An arginine on a helix of the target, an OmpA-like domain-containing protein from Pseudomonadota, offered a binder both a positive charge and a long hydrocarbon stem to lean against. Nearby ran the exposed edge of a β-strand, and a 126-residue nanobody engaged both.

The target sequence: MTPTGRTRIDNTLAELKSSGIRLRSISIVGHTDPIGSLEFNQRLSVARANSVRDYLVAQGVPANIIQTEGRGPSELKVTEADCRAQGKAKNRTALIACYEPNRRVDIRAAGEQGG

The starting nanobody: QVQLQESGGGLVQAGGSLRLSCAASGNIFKNNIVGWYRQAPGKERELVASIDSRDGTAYADSVKGRFTISRDNAKNTVYLQMNSLKPEDTAVYYCAAGVYFASGGVVIYMTTPLYWGQGTQVTVSS

Co-folded model of the target and the binder:
Amino acid sequence: MTPTGRTRIDNTLAELKSSGIRLRSISIVGHTDPIGSLEFNQRLSVARANSVRDYLVAQGVPANIIQTEGRGPSELKVTEADCRAQGKAKNRTALIACYEPNRRVDIRAAGEQGG
Amino acid sequence: QVQLQESGGGLVQAGGSLRLSCAASGNIFKNNIVGWYRQAPGKERELVASIDSRDGTAYADSVKGRFTISRDNAKNTVYLQMNSLKPEDTAVYYCAAGVYFASGGVVIYMTTPLYWGQGTQVTVSS
């Protein structure tokens, strides 16, 4: 997890505390780009989601409200076709850079006031 | 941090239209998802419509086809266009904002509002 991602998670948790929101559920879904085998990407996406879960638990979020899942490269934000259309698929290094938005963790949270 | 101010409420006859505005004290669309909620007397506050930074919208079934949520990034303002109003639409309407953030390999989406406006009354007479 990048320093930027860690910082934003920390800031969001602080905003929730100051607003009096009690978290009730968190869904964490890991994603990959399409480079490499499906099996490797599946394992990587699960590991990404679990790393975020572990960080949240370390920050005091109860583990029993957190669900994690990996979806590998099945839900791309940027496809190879998108990269080629932008002239960003000339070599492997360019394509890896173009795929960056796919390498992510989606965190969906719900809570309630009254915390 | 974020301050929200509603305007545009009032009294209208059934079948009429109103446009509500929600002005924000900063760039509401960088880190937030914005929704309109309403609360009729004696009832729970309910989500009416929401809009995120990618123009993804959602509507309550009771208002689909009649209400339209939109935004103006330059003015940091979200609108609710309310058409074909019914007496059942009578309520205090609140603008509210939750978290939406996408950067650094993390996407955070929190629909529970952190920030609320003061509300604006909409009254629909028969």
């Amino acid at each position: 997890m990048t320093p930027t991602g860690r910082t934003r998670i920390d800031n969001t948790l602080a905003e929730l505390k100051s607003s009096g929101i009690r978290l009730r559920s968190i869904s964490i879904v890991g994603h990959t780009d399409p480079i490499g085998s499906l099996e490797f990407n599946q394992r990587l996406s699960v590991a990404r989601a679990n790393s975020v879960r572990d960080y949240l638990v370390a920050q005091g979020v109860p583990a029993n409200i957190i669900q994690t899942e990996g979806r590998g490269p099945s839900e791309l934000k940027v496809t190879e076709a998108d990269c080629r259309a932008q002239g960003k698929a000339k070599n492997r290094t360019a394509l890896i850079a173009c795929y960056e938005p796919n390498r992510r963790v989606d965190i969906r949270a719900a809570g309630e006031q009254g915390g | 941090q974020v301050q929200l101010q509603e305007s545009g409420g009032g009294l209208v006859q059934a079948g009429g239209s109103l446009r509500l505005s929600c002005a924000a004290s900063g760039n509401i669309f960088k880190n937030n998802i914005v929704g309109w909620y309403r609360q009729a007397p004696g009832k729970e506050r309910e989500l009416v419509a929401s809009i995120d930074s990618r123009d993804g919208t959602a509507y309550a079934d009771s208002v689909k086809g009649r209400f339209t949520i939109s935004r103006d990034n330059a003015k940091n303002t979200v609108y609710l266009q309310m058409n074909s109003l019914k007496p059942e639409d009578t309520a205090v309407y609140y603008c509210a904002a939750g978290v939406y953030f996408a950067s650094g390999g993390v996407v955070i989406y929190m629909t529970t509002p952190l920030y609320w406006g003061q509300g604006t009354q909409v009254t629909v007479s028969s």

Structures and outcomes alike were computed predictions, and none was confirmed by experiment. Numbering runs sequentially along each chain, without an antibody scheme, and residues are the nanobody's unless assigned to the target.

At the start, the CDR3 loop paired with that strand, G105, V107 and Y109 making backbone hydrogen bonds to target V105, I107 and A109. F101 and I108 leaned on the arginine, target R8, while V99, M110, L114 and Y115 met the helix farther along. Each step made replacements in the best design so far, the parent.

## Step 1

F101D/G105A ranked far lower than the starting design. F101 had rested against target R8, and G105 had bonded to the backbone of target V105. The variant could not be placed reliably, so neither replacement could be singled out.

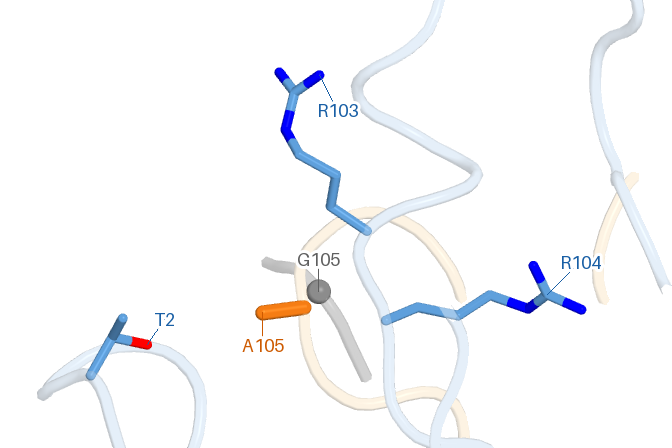
G105A near target T2, R103 and R104, with the old side chain gray, the new one orange and target residues blue. In every panel, a dashed line is a polar contact in that particular model; the discussion ignores those that don't recur across predictions.

## Step 2

With G105A/Y109F, predicted affinity was far lower, and no dependable complex emerged. Both positions had paired with the target strand, and Y109 had also lain against target R108. The recurrence of G105A suggested a need for glycine's small size or flexibility, without proving it.

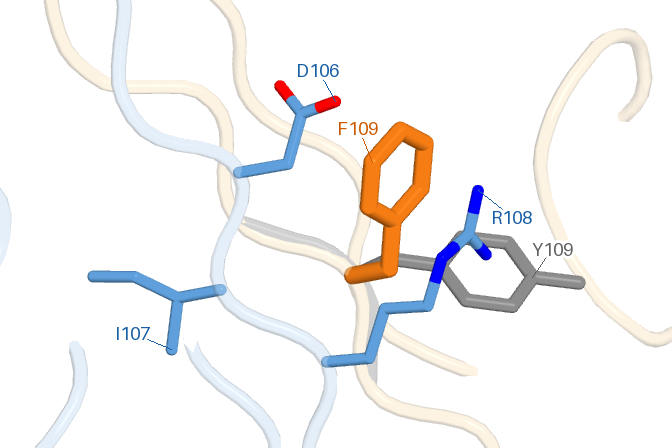
Y109F beside target D106, I107 and R108.

## Step 3

I108K was predicted to weaken binding greatly. Isoleucine had nestled against target R8, I9 and T12. The new pose was uncertain, but a positive charge would plausibly be costly in a largely nonpolar contact beside an arginine.

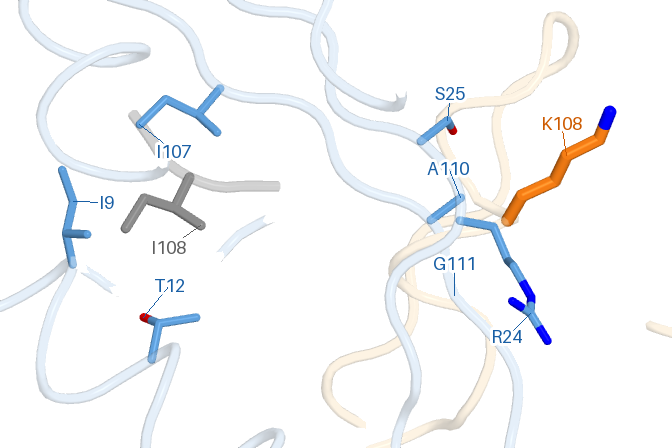
I108K laid onto the parent's pose, with target residues including I9, T12 and I107.

## Step 4

G105Y/L114G ranked far below the parent. It put a bulky ring into the paired strand and removed the leucine that had covered target E15, L16 and S19. Either could have hurt, and there was no trustworthy pose to consult.

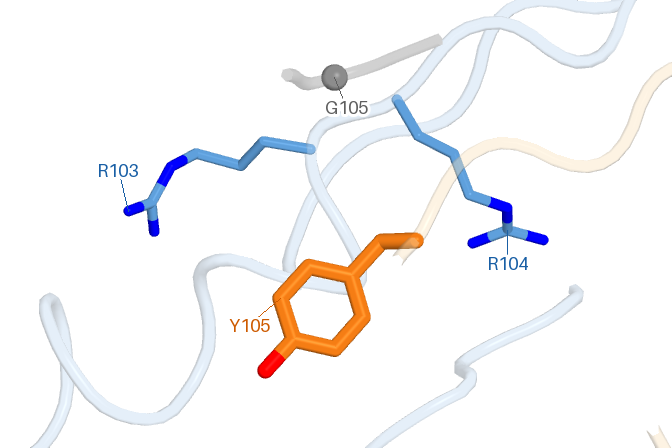
G105Y laid onto the parent's pose, near target R103 and R104.

## Step 5

Predicted affinity was lower for N31I/V107R. In CDR1, N31 had only grazed target R8, and isoleucine found no lasting partner. R107 kept the backbone bonds and formed a salt bridge with target D106, but approached the positive target K77 and R104, whose repulsion may have outweighed that gain. L114 also lost touch with target E15 and S19.

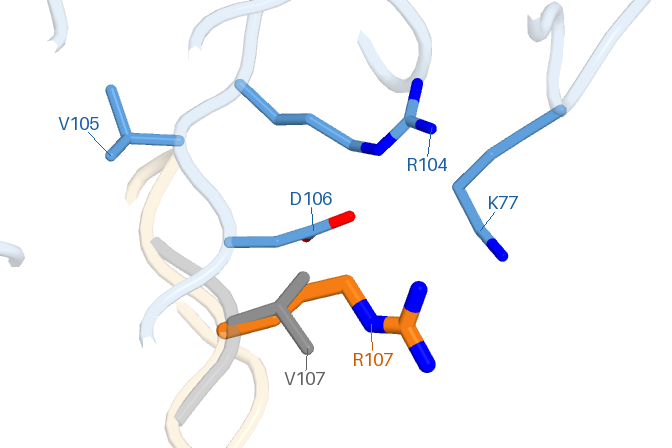
V107R among target K77, R104, V105 and D106.

## Step 6

V99I/F101V ranked higher and became the parent. Isoleucine, one carbon larger than valine, kept the contact with target T12 and reached target L16. V101 still met target R8, and S103 now packed there too. Fuller coverage of the helix was a plausible explanation, though the credit belonged to the pair.

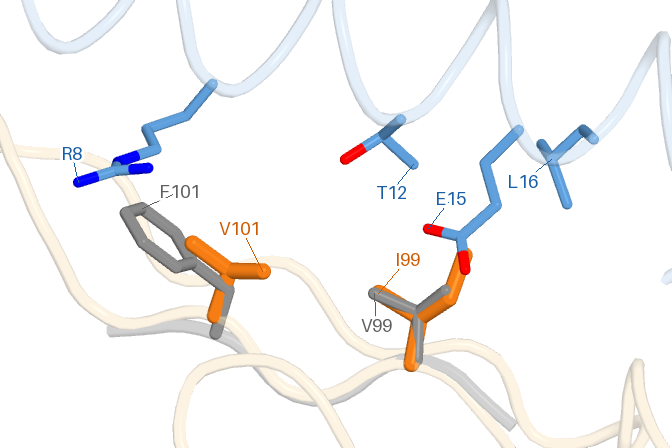
V99I/F101V against target R8, T12, E15 and L16.

## Step 7

V107E/Y109H was predicted to weaken binding. H109 preserved tyrosine's contacts, while E107 gained a salt bridge to target K77 but sat near the negative target D106. I99 and I108 also lost helix contacts. As with arginine, a charge at 107 met both attraction and repulsion, which may explain why neutral valine suited this mixed patch.

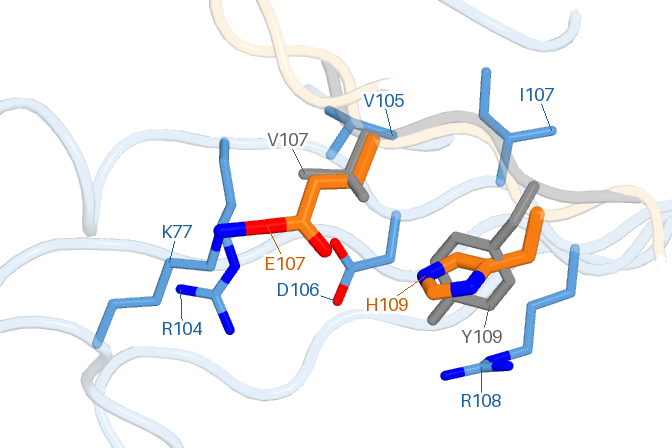
V107E/Y109H with target K77, R104, D106 and R108.

## Step 8

G104N ranked lower. The glycine backbone had hydrogen-bonded to target T2, whereas asparagine lost that bond and merely brushed target E100. Glycine probably allowed a loop shape that a side chain disturbed.

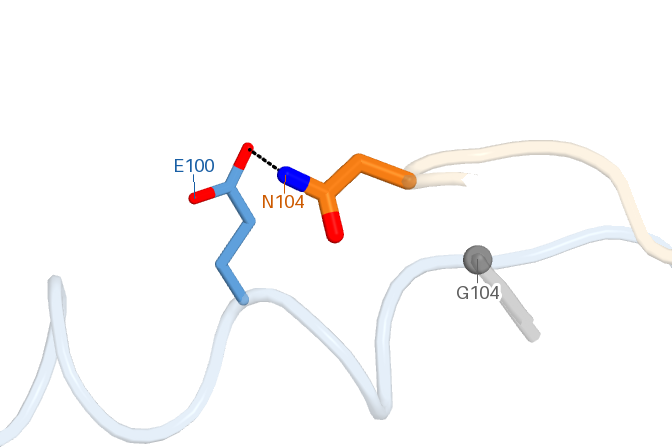
G104N near target E100, with the parent laid onto the new pose.

## Step 9

K30Y/S103D left predicted affinity about the same, and the parent stayed. Position 30, in CDR1, had no consistent contact before or after. At 103, a hydrogen bond to target R8 became a salt bridge, yet this attractive chemistry brought the pair no net benefit.

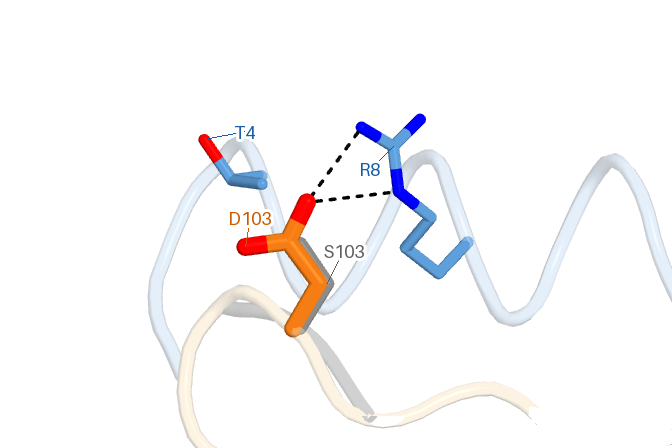
S103D near target T4 and R8.

## Step 10

For N32H/S103D, predicted affinity was higher, and both replacements were carried forward. D103 again formed a salt bridge with target R8, and in CDR1, H32 turned a glancing contact with target E15 into a hydrogen bond, although I99 lost target L16. Comparison with the previous step pointed toward histidine, but did not isolate it.

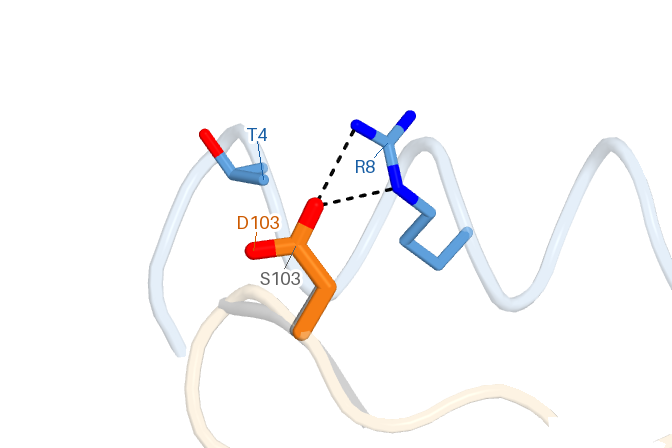
S103D beside target T4 and R8.

## Step 11

Y109F/P113E ranked far lower and gave no reliable pose. Y109 had lain against target R108, while P113 had only skimmed target I21 and Q113. Losing the tyrosine hydroxyl, losing proline's rigidity or adding a charge might each have mattered.

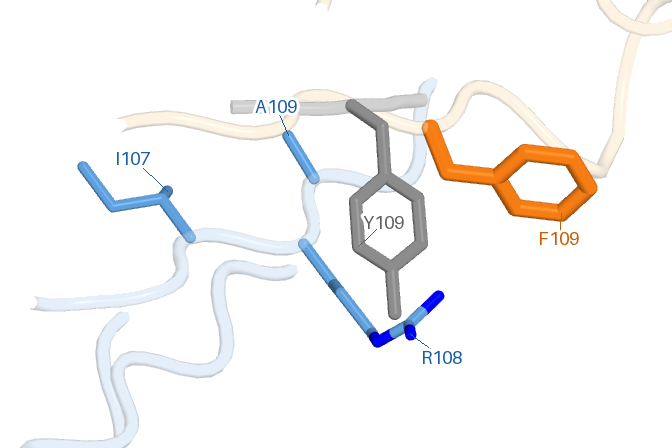
Y109F with target I107, R108 and A109.

## Step 12

M110V was predicted to strengthen binding and joined the parent. Valine kept methionine's contact with target L16 and gave up target A109, while I99 regained target L16. A compact, β-branched residue favors strand geometry and may have let the neighboring side chains settle better.

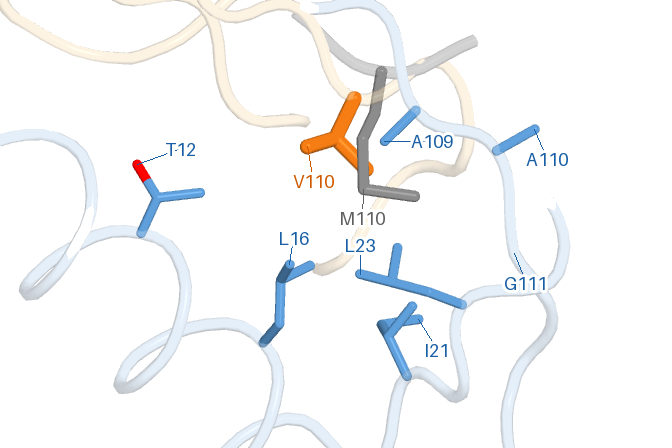
M110V among target residues including L16, I21, L23 and A109.

## Step 13

The reversal I99V ranked about level with the parent, which kept isoleucine. Valine held on to target T12 but no longer reached target E15 or L16, so those extra contacts apparently mattered little in this background.

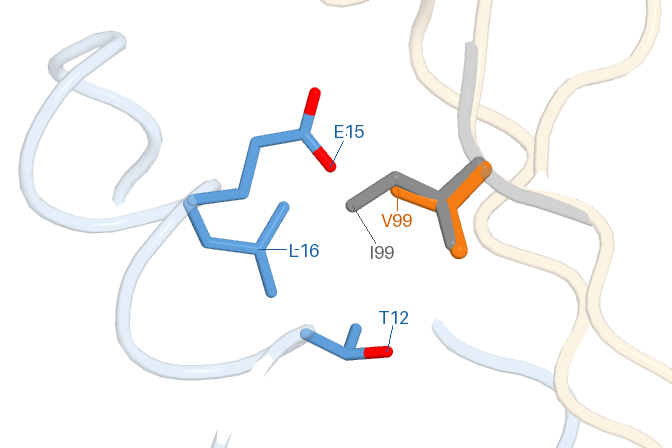
I99V facing target T12, E15 and L16.

## Step 14

Predicted affinity was much lower with G105Q/I108Y. Q105 kept its backbone bond, and Y108 retained isoleucine's contacts while adding hydrogen bonds to the backbone of target G5 and I9. However, V101, G104 and V106 lost their respective contacts with target R8, T2 and G5. The added bulk may have pushed the loop out of place.

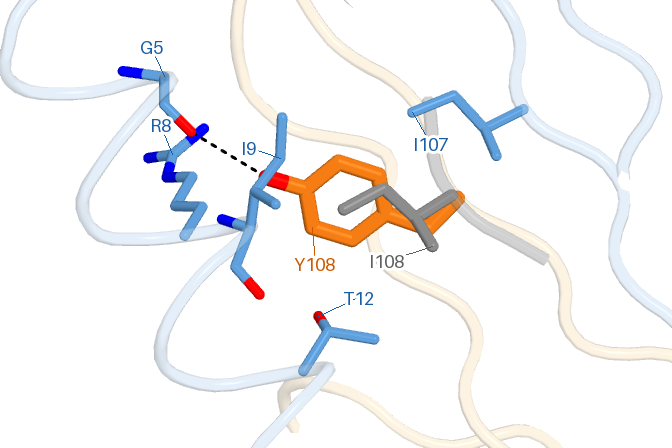
I108Y among target G5, R8, I9, T12 and I107.

## Step 15

D103S/V110M, a double reversal, ranked lower. The salt bridge to target R8 reverted to a hydrogen bond, and methionine spread beyond target L16 to target I21, L23, A109 and A110. As in step 12, methionine touched more of the target yet belonged to the lower-ranked design, though here the lost charge might also have contributed.

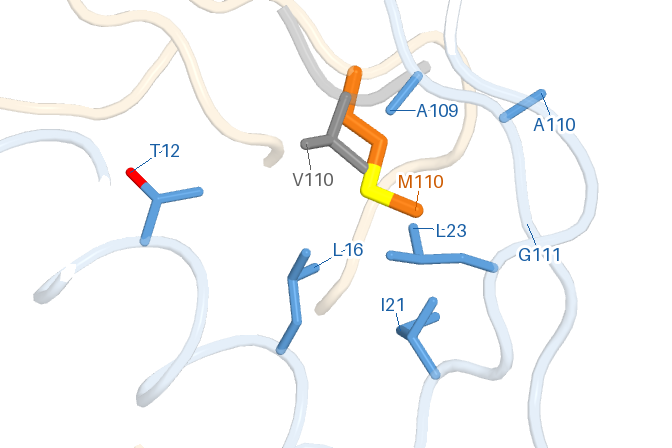
V110M with target residues including L16, I21, L23, A109 and A110.

## Step 16

V106I made little difference to predicted affinity and was not kept. The side chain stayed on target G5 and exchanged target I107 for target I9, apparently an even trade of nonpolar contacts.

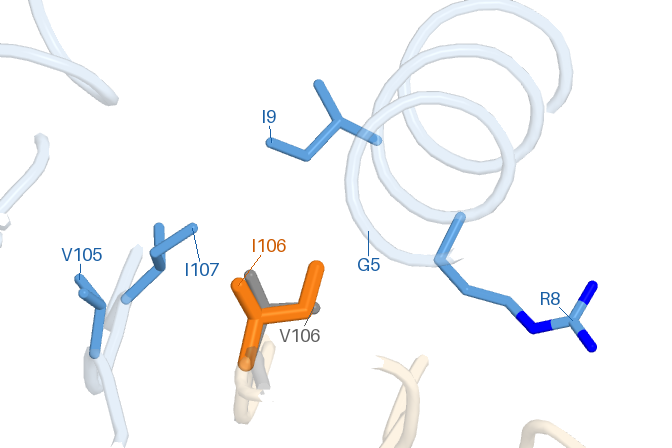
V106I near target G5, R8, I9, V105 and I107.

## Step 17

L114F/Y115F was predicted to weaken binding sharply. F114 retained target L16 and I21 but lost target E15 and S19. F115, lacking a hydroxyl, gave up the hydrogen bond to target E15 and rested on target S19 instead. Both had withdrawn from the same glutamate, a likely reason for the drop.

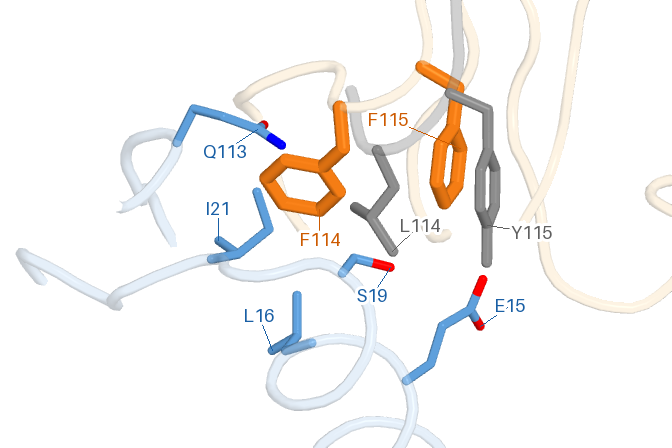
L114F/Y115F with target E15, L16, S19, I21 and Q113.

## Step 18

V106M ranked about the same, leaving the parent unchanged. Methionine added target M1 and I9 to valine's contacts, while I108 lost target T12. Again, a larger nonpolar residue at 106 seemed tolerated without being useful.

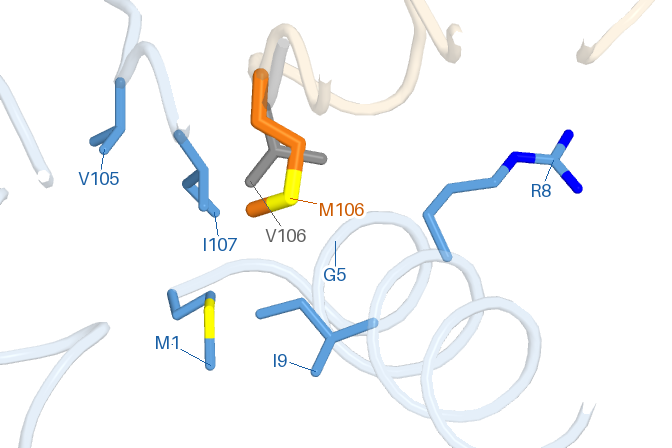
V106M among target residues including M1, G5, I9 and I107.

## The design and its target

The best design came from step 12. It carried N32H/V99I/F101V/S103D/M110V, ranked far higher than the start and had a confidently predicted interface.

Its sequence: QVQLQESGGGLVQAGGSLRLSCAASGNIFKNHIVGWYRQAPGKERELVASIDSRDGTAYADSVKGRFTISRDNAKNTVYLQMNSLKPEDTAVYYCAAGIYVADGGVVIYVTTPLYWGQGTQVTVSS

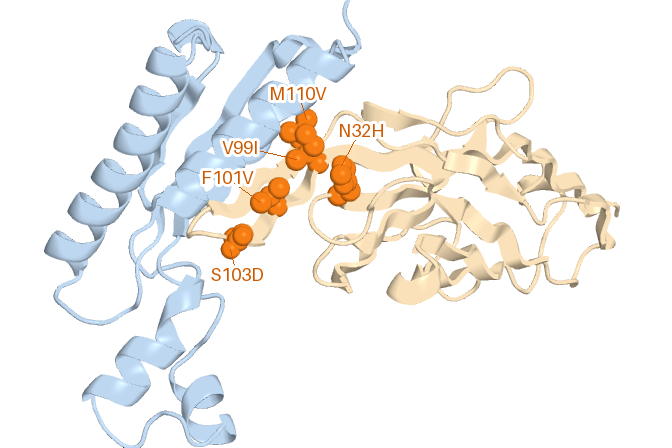
The final complex, with the target pale blue, the nanobody pale orange and side chains that differ from the start as orange spheres.

The predictions favored a CDR3 that extended the target's sheet through the backbones of G105, V107, Y109 and T111, while laying aliphatic side chains against the helix. That meant isoleucine at 108, valine at 110 and leucine at 114, with more latitude among nonpolar residues at 99 and 106. Around this core, the preferred design met target R8 with V101 and the acidic D103, and target E15 with hydrogen bonds from H32 and Y115.

The predictions also favored keeping glycine at 104 and avoiding lysine at 108. On the less certain evidence of paired replacements, they favored tyrosine at 109 and argued against a side chain at 105, either charge at 107, a bulky ring at 108, and phenylalanines at 114 and 115.